Designing a minibinder against a phage tail assembly protein

Our target is a phage tail assembly protein from Enterobacterales, or possibly one domain of it. Here is its sequence: MMTETMKASGTLALGVEYNGEMHRDYVLRLPTVGDEIDASDADVPDSGFGVALMAACLEKLGTIPKENLTYDLLRGLLSEDYEQLRVARDELKKKLKPESGAGGTSDTPASGSGDTATATKTSGR

We begin with a three-helix minibinder of 67 residues: MSEESKRRIVSRFLRMMRKKIRLAEKGKVSSEEFEELAEHIENLGYVIKQDEDMRRIFIEKLAEEAQ

Computed backbone of the complex, before any changes:
Amino acid sequence: MMTETMKASGTLALGVEYNGEMHRDYVLRLPTVGDEIDASDADVPDSGFGVALMAACLEKLGTIPKENLTYDLLRGLLSEDYEQLRVARDELKKKLKPESGAGGTSDTPASGSGDTATATKTSGR
Amino acid sequence: MSEESKRRIVSRFLRMMRKKIRLAEKGKVSSEEFEELAEHIENLGYVIKQDEDMRRIFIEKLAEEAQ
């Protein structure tokens, strides 16, 4: 479901080298629970957790095979390029939260439409 | 998932919690790093709560730290 409409794409300023070419065009998605688990179990330092999770979120970076979109590859990004990925993912998260324009007029005489929190990410907390 | 993997996940979760506390002590609760860390802690916390073995491991590690 999320993978059909909840993706971000763009082009990095420098990108990363793979097989003698610079790869800059990305498509990313939000992390799943499984991605969080896998990144937490990965053999990476704690300071690298965010990068490992970002690697799992990348669906495409240039023509690099998906199985090679790894923590080690992303360690080579310029900080500016990594920040671009992080910002893009944050924008996706924002789109997920406000699924409906819930009215803010919920007084006693106002319509009692359900004001329950609707922000569920990949699991129904 | 192996017992060893579950222990690694819980250990990383606890290290994230300690790092978050240190950032708060430095007054960095509005930082991007703090906010991202809090989100990861929330997500992993849910995973741990749903897994019987991870809950047990979490309690064990807390008891060890309380000594």
């Amino acid at each position: 479901m999320m993978t059909e409409t909840m993706k971000a794409s763009g082009t990095l300023a420098l990108g990363v080298e793979y097989n003698g070419e610079m790869h800059r065009d990305y498509v990313l998605r939000l992390p799943t629970v499984g991605d969080e688990i896998d990144a937490s179990d990965a053999d990476v330092p704690d300071s690298g957790f965010g990068v490992a999770l970002m690697a799992a979120c990348l669906e495409k970076l240039g023509t690099i095979p998906k199985e090679n979109l790894t923590y080690d590859l992303l360690r080579g990004l310029l900080s500016e390029d990594y920040e671009q990925l992080r910002v893009a993912r944050d924008e996706l998260k924002k789109k997920l939260k406000p699924e409906s324009g819930a009215g803010g007029t919920s007084d006693t005489p106002a319509s009692g439409s359900g004001d329950t929190a609707t922000a569920t990410k990949t699991s129904g907390r | 998932m192996s017992e060893e993997s579950k222990r690694r996940i819980v250990s990383r979760f606890l290290r994230m919690m300690r790092k978050k506390i240190r950032l708060a002590e430095k007054g960095k609760v509005s930082s991007e790093e703090f906010e991202e860390l809090a989100e990861h802690i929330e997500n992993l916390g849910y995973v741990i709560k749903q897994d019987e073995d991870m809950r047990r491991i979490f309690i064990e590690k807390l008891a060890e730290e309380a000594q």

The site is mostly helical. On the target, the acidic E36, D41 and D46 lie among S40, G50 and the hydrophobic I37, F49 and L53, while E83, R86 and K93 form a second charged patch. The binder meets this surface with its first two helices. All structures and binding effects here are computed, and none are measured.

Our first mutant makes three substitutions in binder helix 2: E36D, N43R and L44S. Predicted binding is greatly weakened relative to the start. Originally, binder E36 forms a salt bridge with target R86, N43 hydrogen-bonds to target E36, and L44 rests against target E36 and S40. The mutant has no reliable placement on the target. Disturbing all three contacts could explain that, though we cannot single one out. We keep the starting design.

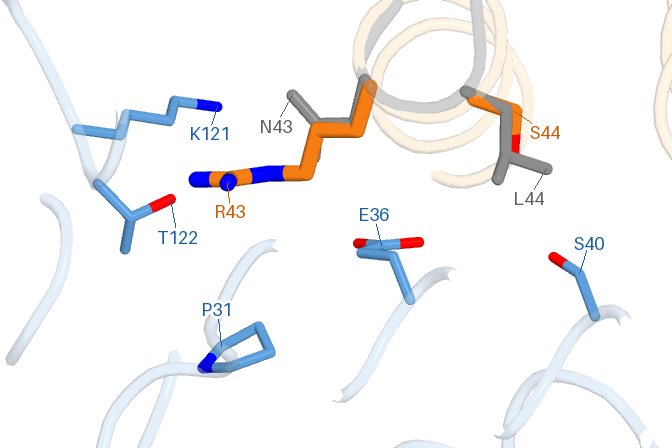
Binder N43R and L44S are laid onto the earlier pose, with old side chains gray, new ones orange, and target P31, E36, S40, K121 and T122 blue. Only one of the repeated predictions is pictured each time, with dashes for its possible hydrogen bonds; some don't hold up in repeat predictions, and the text doesn't count them.

Next come R12V and M16I in binder helix 1, with V47F in helix 2. This mutant is predicted to be a far worse binder than the start. Binder R12 hydrogen-bonds to the target backbone at S40, A42 and V44 and pairs with target D46, while M16 and V47 touch target F49 and I37, respectively. No convincing complex emerges after the change. Valine can make none of arginine's polar contacts, so R12V is a plausible culprit, but it is not tested alone.

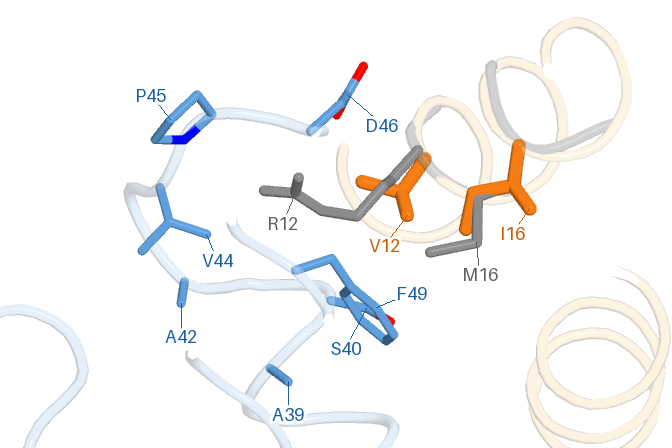
Binder R12V and M16I are overlaid on the earlier pose near target S40, A42, V44, D46 and F49.

Now take H40W, alone, in binder helix 2. Its predicted affinity increases greatly over the start. The histidine hydrogen-bonds to target E36 and touches F49. Tryptophan gives up that bond and lies across target F49, G50 and L53. The binder shifts, and its L44 loses contact with target E36. Covering this nonpolar patch with a larger ring apparently outweighs both losses. This becomes the best design so far, and W40 carries forward.

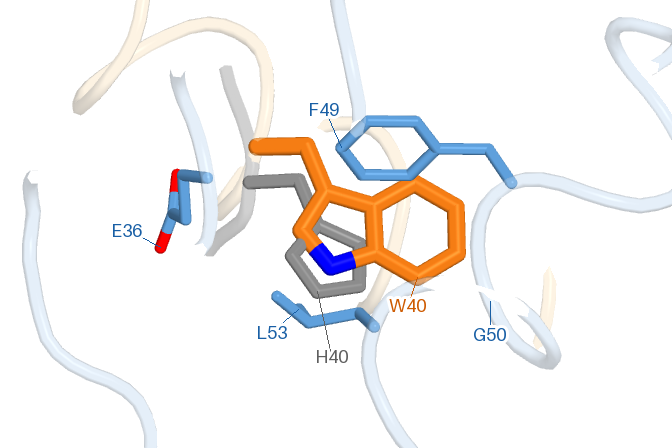
Binder H40W is shown with target E36, F49, G50 and L53.

Onto that design go M16F and E25R in helix 1 and E65L in helix 3. With these, the binder is expected to hold the target far less avidly. Binder M16 touches target F49, whereas neither glutamate has a lasting target contact. The mutant cannot be placed with confidence, so the contacts do not tell us which substitution matters.

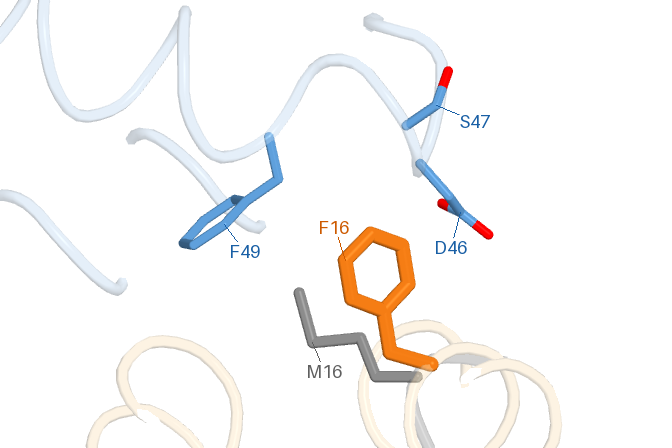
Binder M16F appears beside target D46, S47 and F49.

Another mutant combines E4A and M16L in helix 1 with W40Y. Its predicted interface is far worse than that of the best design so far, with no dependable pose. Binder E4 has no steady partner, but M16 and W40 both lean on target F49. A branched leucine and a smaller, more polar ring may cover that patch poorly, although their effects cannot be separated.

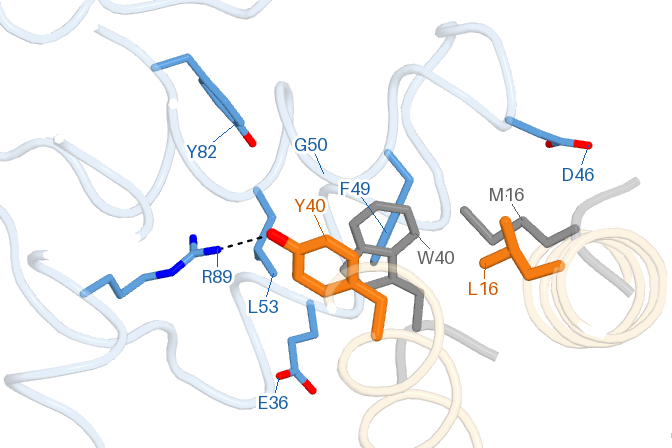
Binder W40Y and M16L are shown with target residues including D46, F49, G50 and L53.

Consider E32R in binder helix 2, with E52P and F58Y in helix 3. The prediction is much weaker binding than the best design so far. Binder E32 pairs with target R86 while sitting near the like-charged target E83, and the other two positions make no sustained contact. The mutant finds no clear pose. Proline tends to break helices, so damage to the binder's fold is one possible reason.

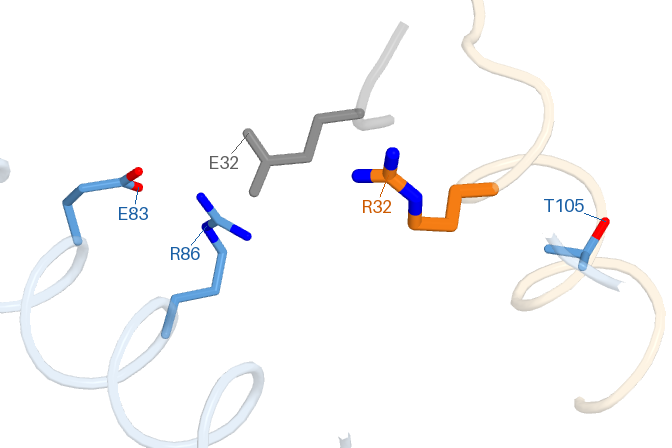
Binder E32R is laid onto the earlier pose near target E83, R86 and T105.

Now M16F and E32R appear together, with R22E in helix 1. This mutant is predicted to be a better binder than the best design so far. Binder F16 keeps methionine's contact with target F49 and adds one with D46. Binder R32 forms a salt bridge with target E83 in place of the old one with R86, which it still touches despite their shared charge. Position 22 has no steady contact either way.

The broader packing and the new charge pairing may both help, but neither is isolated. Since M16F and E32R each appeared in a losing mutant, those losses probably reflect their companions or the particular combinations. All three substitutions carry forward alongside W40.

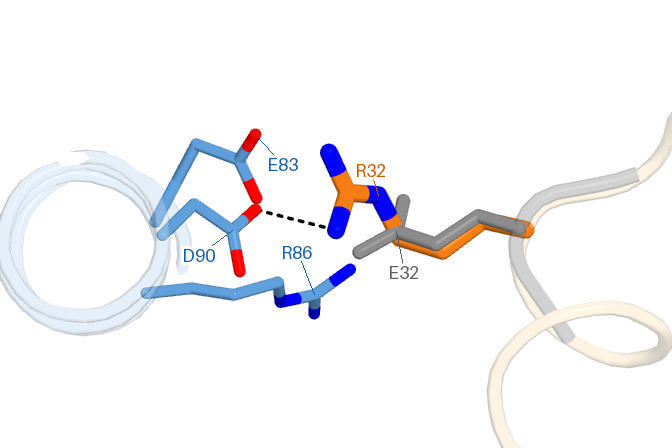
Binder E32R is shown with target E83, R86 and D90.

Then we have S30G in a binder loop, with E42H and G45S in helix 2. This mutant is expected to bind about as avidly as the best design so far. None of the original residues steadily engages the target, and afterward only S45 grazes target P109. The pose shifts and binder R8 loses its hydrogen bond to the backbone of target D41, at no evident net cost. These substitutions are not kept.

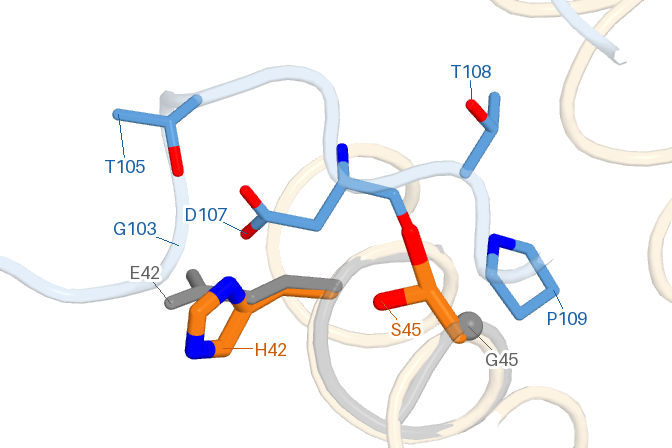
Binder E42H and G45S are shown near target G103, T105, D107, T108 and P109, with the old binder laid onto the new pose.

What about D53M, in binder helix 3? The modelled interface is far worse than that of the best design so far. D53 has no regular contact with the target, yet the mutant cannot be reliably positioned. The contacts do not explain this. Perhaps the aspartate supports the binder's own structure.

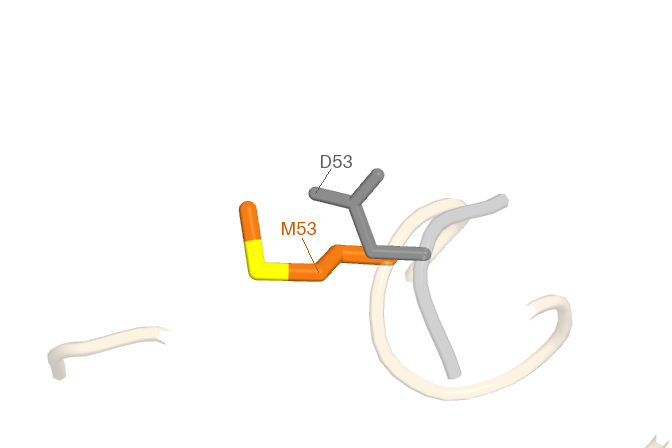
Binder D53M is overlaid on the earlier pose, with no target residue close enough to draw.

The next mutant carries E4A and L14V in helix 1 and E65A in helix 3. Predicted binding is essentially unchanged from the best design so far. None of these positions holds on to the target before or after, which probably explains why smaller side chains are tolerated. We leave these substitutions behind.

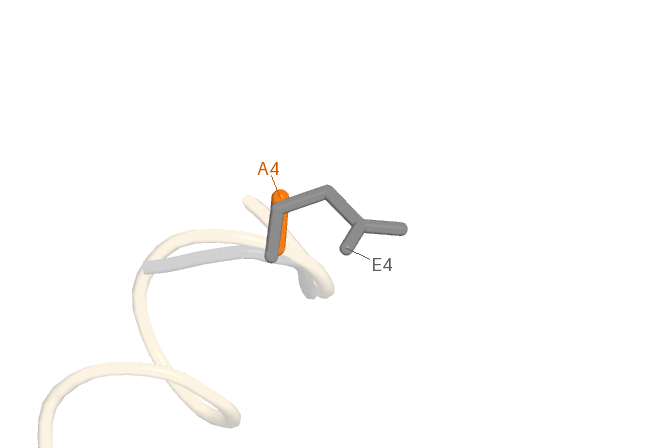
Binder E4A is shown with no target residue within drawing range.

Now consider R8E in helix 1. This mutant is computed to be a far worse binder than the best design so far. Binder R8 forms a salt bridge with target D41 and hydrogen-bonds to its backbone, whereas glutamate merely brushes target S40 and D41. The backbone bond was lost earlier without a net penalty, so the likelier cause is putting a negative charge where a positive one faced the aspartate.

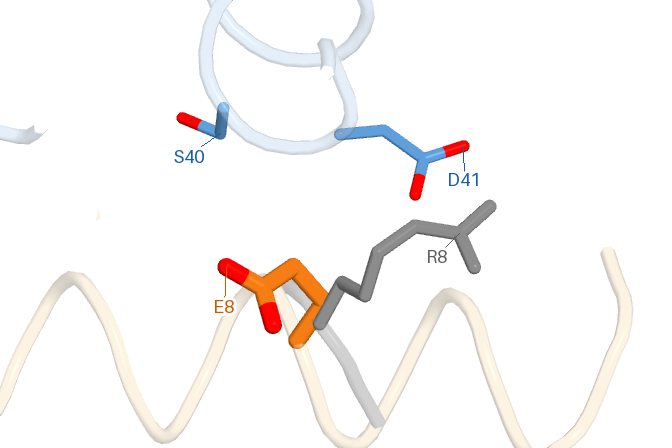
Binder R8E appears beside target S40 and D41.

We turn to F34Y in binder helix 2. Predicted affinity falls sharply from the best design so far. F34 has no persistent target contact, and the mutant has no trustworthy pose, so the interface offers no explanation. The added hydroxyl might disturb packing within the binder.

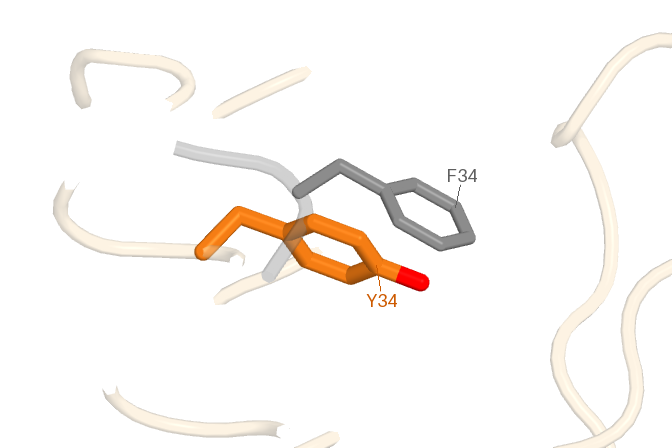
Binder F34Y is shown with no target residue near enough to include.

In the same helix comes E36S. With it, the binder is expected to bind less avidly than the best design so far. By now binder E36 only skims target R86. Serine makes no steady contact, and the pose shifts. Even a loosely placed negative charge may offer useful attraction to that arginine.

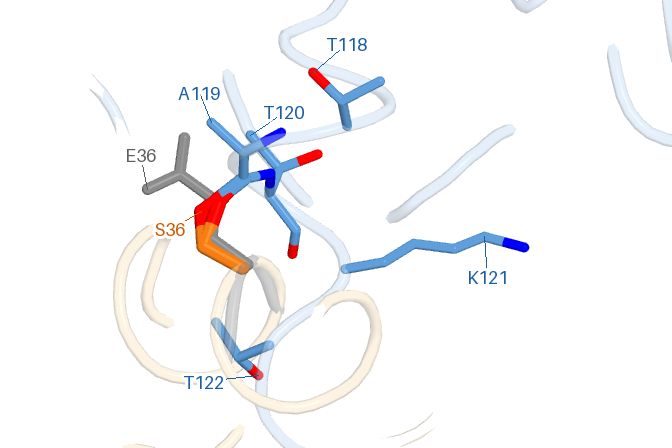
Binder E36S is shown near target T118 through T122, with the old binder laid onto the new pose.

Back in binder helix 1, we have S5K. Its predicted interface is much worse than that of the best design so far. Serine hydrogen-bonds to target D41, while lysine rests against it with neither a hydrogen bond nor a salt bridge. Opposite charges look attractive on paper, but lysine is probably too long to pair well here.

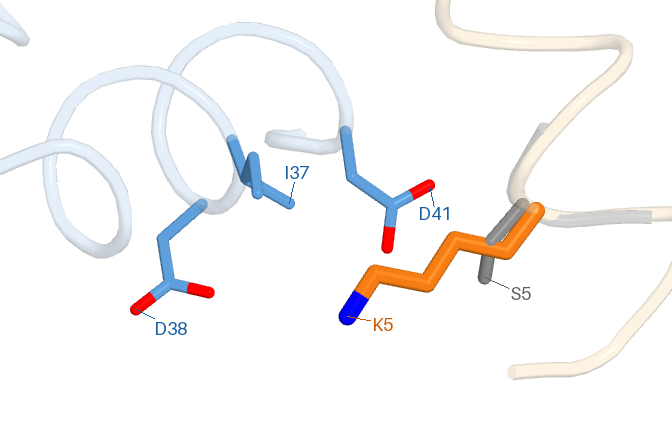
Binder S5K is shown near target I37, D38 and D41, with the old binder laid onto the new pose.

At the same position, take S5T. Predicted binding is weakened relative to the best design so far, though less than with lysine. Threonine keeps the hydrogen bond to target D41 and also presses against it, but binder I9 loses its own contact with D41. The extra methyl group may crowd a spot that serine fits neatly.

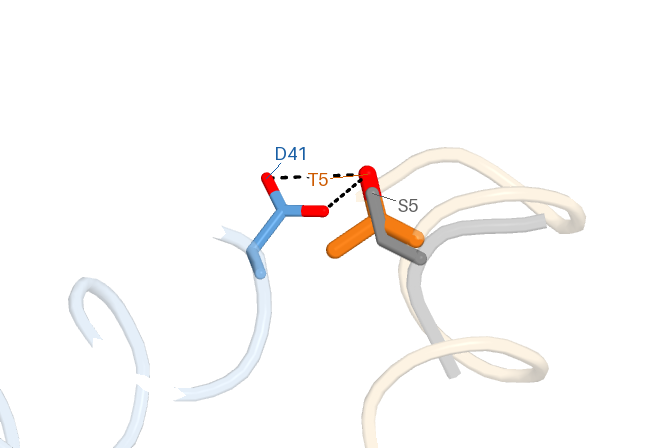
Binder S5T appears beside target D41.

Next is R32G in helix 2. This mutant is predicted to be a worse binder than the best design so far. Glycine loses arginine's salt bridge with target E83 and its contact with R86, and the pose shifts. That suggests the arginine contributes, although glycine may also loosen the helix.

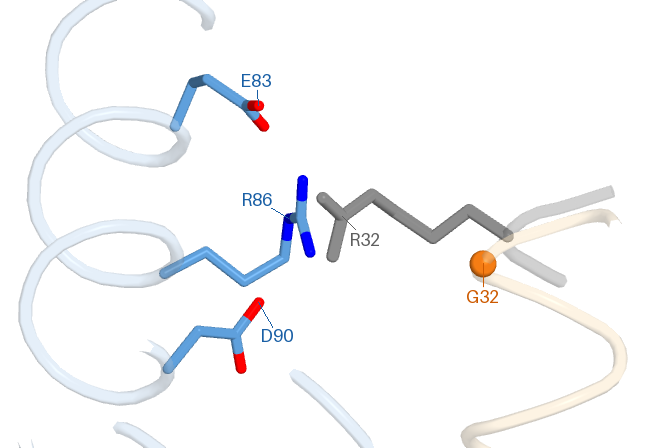
Binder R32G is shown with target E83, R86 and D90.

Now combine S5Y in binder helix 1 with E36W and E39W in helix 2. Predicted affinity drops steeply from the best design so far. Beforehand, binder S5 hydrogen-bonds to target D41, binder E36 lightly touches target R86, and binder E39 pairs with target K93. Afterward, there is no credible pose. Bulky rings may suit these polar spots poorly, but we cannot divide the blame.

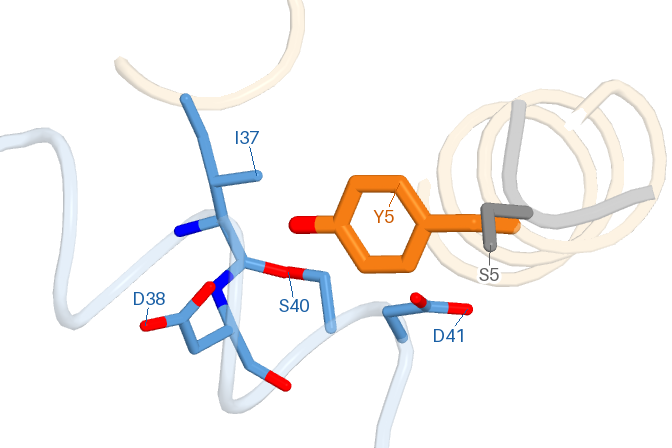
Binder S5Y is overlaid on the earlier pose near target I37, D38, S40 and D41.

The best design overall therefore carries M16F, R22E, E32R and H40W. Its interface is confidently modelled, and it is predicted to bind far better than the start. Here is its sequence: MSEESKRRIVSRFLRFMRKKIELAEKGKVSSREFEELAEWIENLGYVIKQDEDMRRIFIEKLAEEAQ

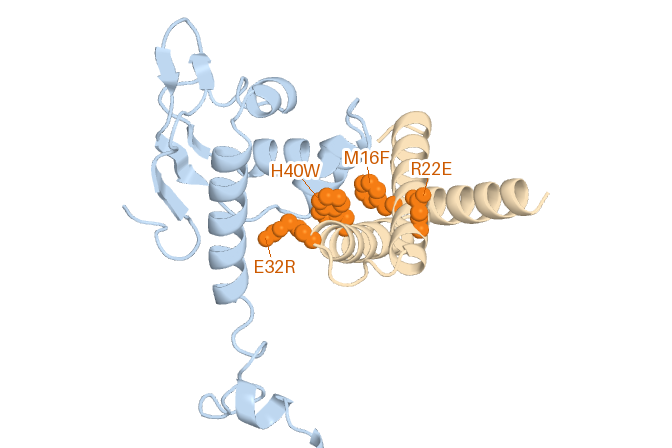
The final complex shows the target in pale blue and the binder in pale orange, with side chains that differ from the start as orange spheres.

So what does this target want? Most clearly, the predictions favor tryptophan at binder position 40, which ends up over target F49 and G50. They also favor F16 against target D46 and F49 and R32 beside target E83, though that gain is shared with R22E. Facing target D41, they favor a small hydrogen-bonding serine at position 5 and a positive arginine at position 8.

The favored design retains other contacts that were never tested singly. Binder R12 and R15 pair with target D46, binder E39 pairs with target K93, and binder N43 hydrogen-bonds to target E36. The binder's hydrophobic I9 and L44 cover target S40, and its V47 covers target I37.

The predictions argue against enlarging binder position 5, reversing the charge at 8, or stripping down the side chains at 32 and 36. They also favor keeping binder F34 and D53, so a residue without a target contact is not necessarily free to change.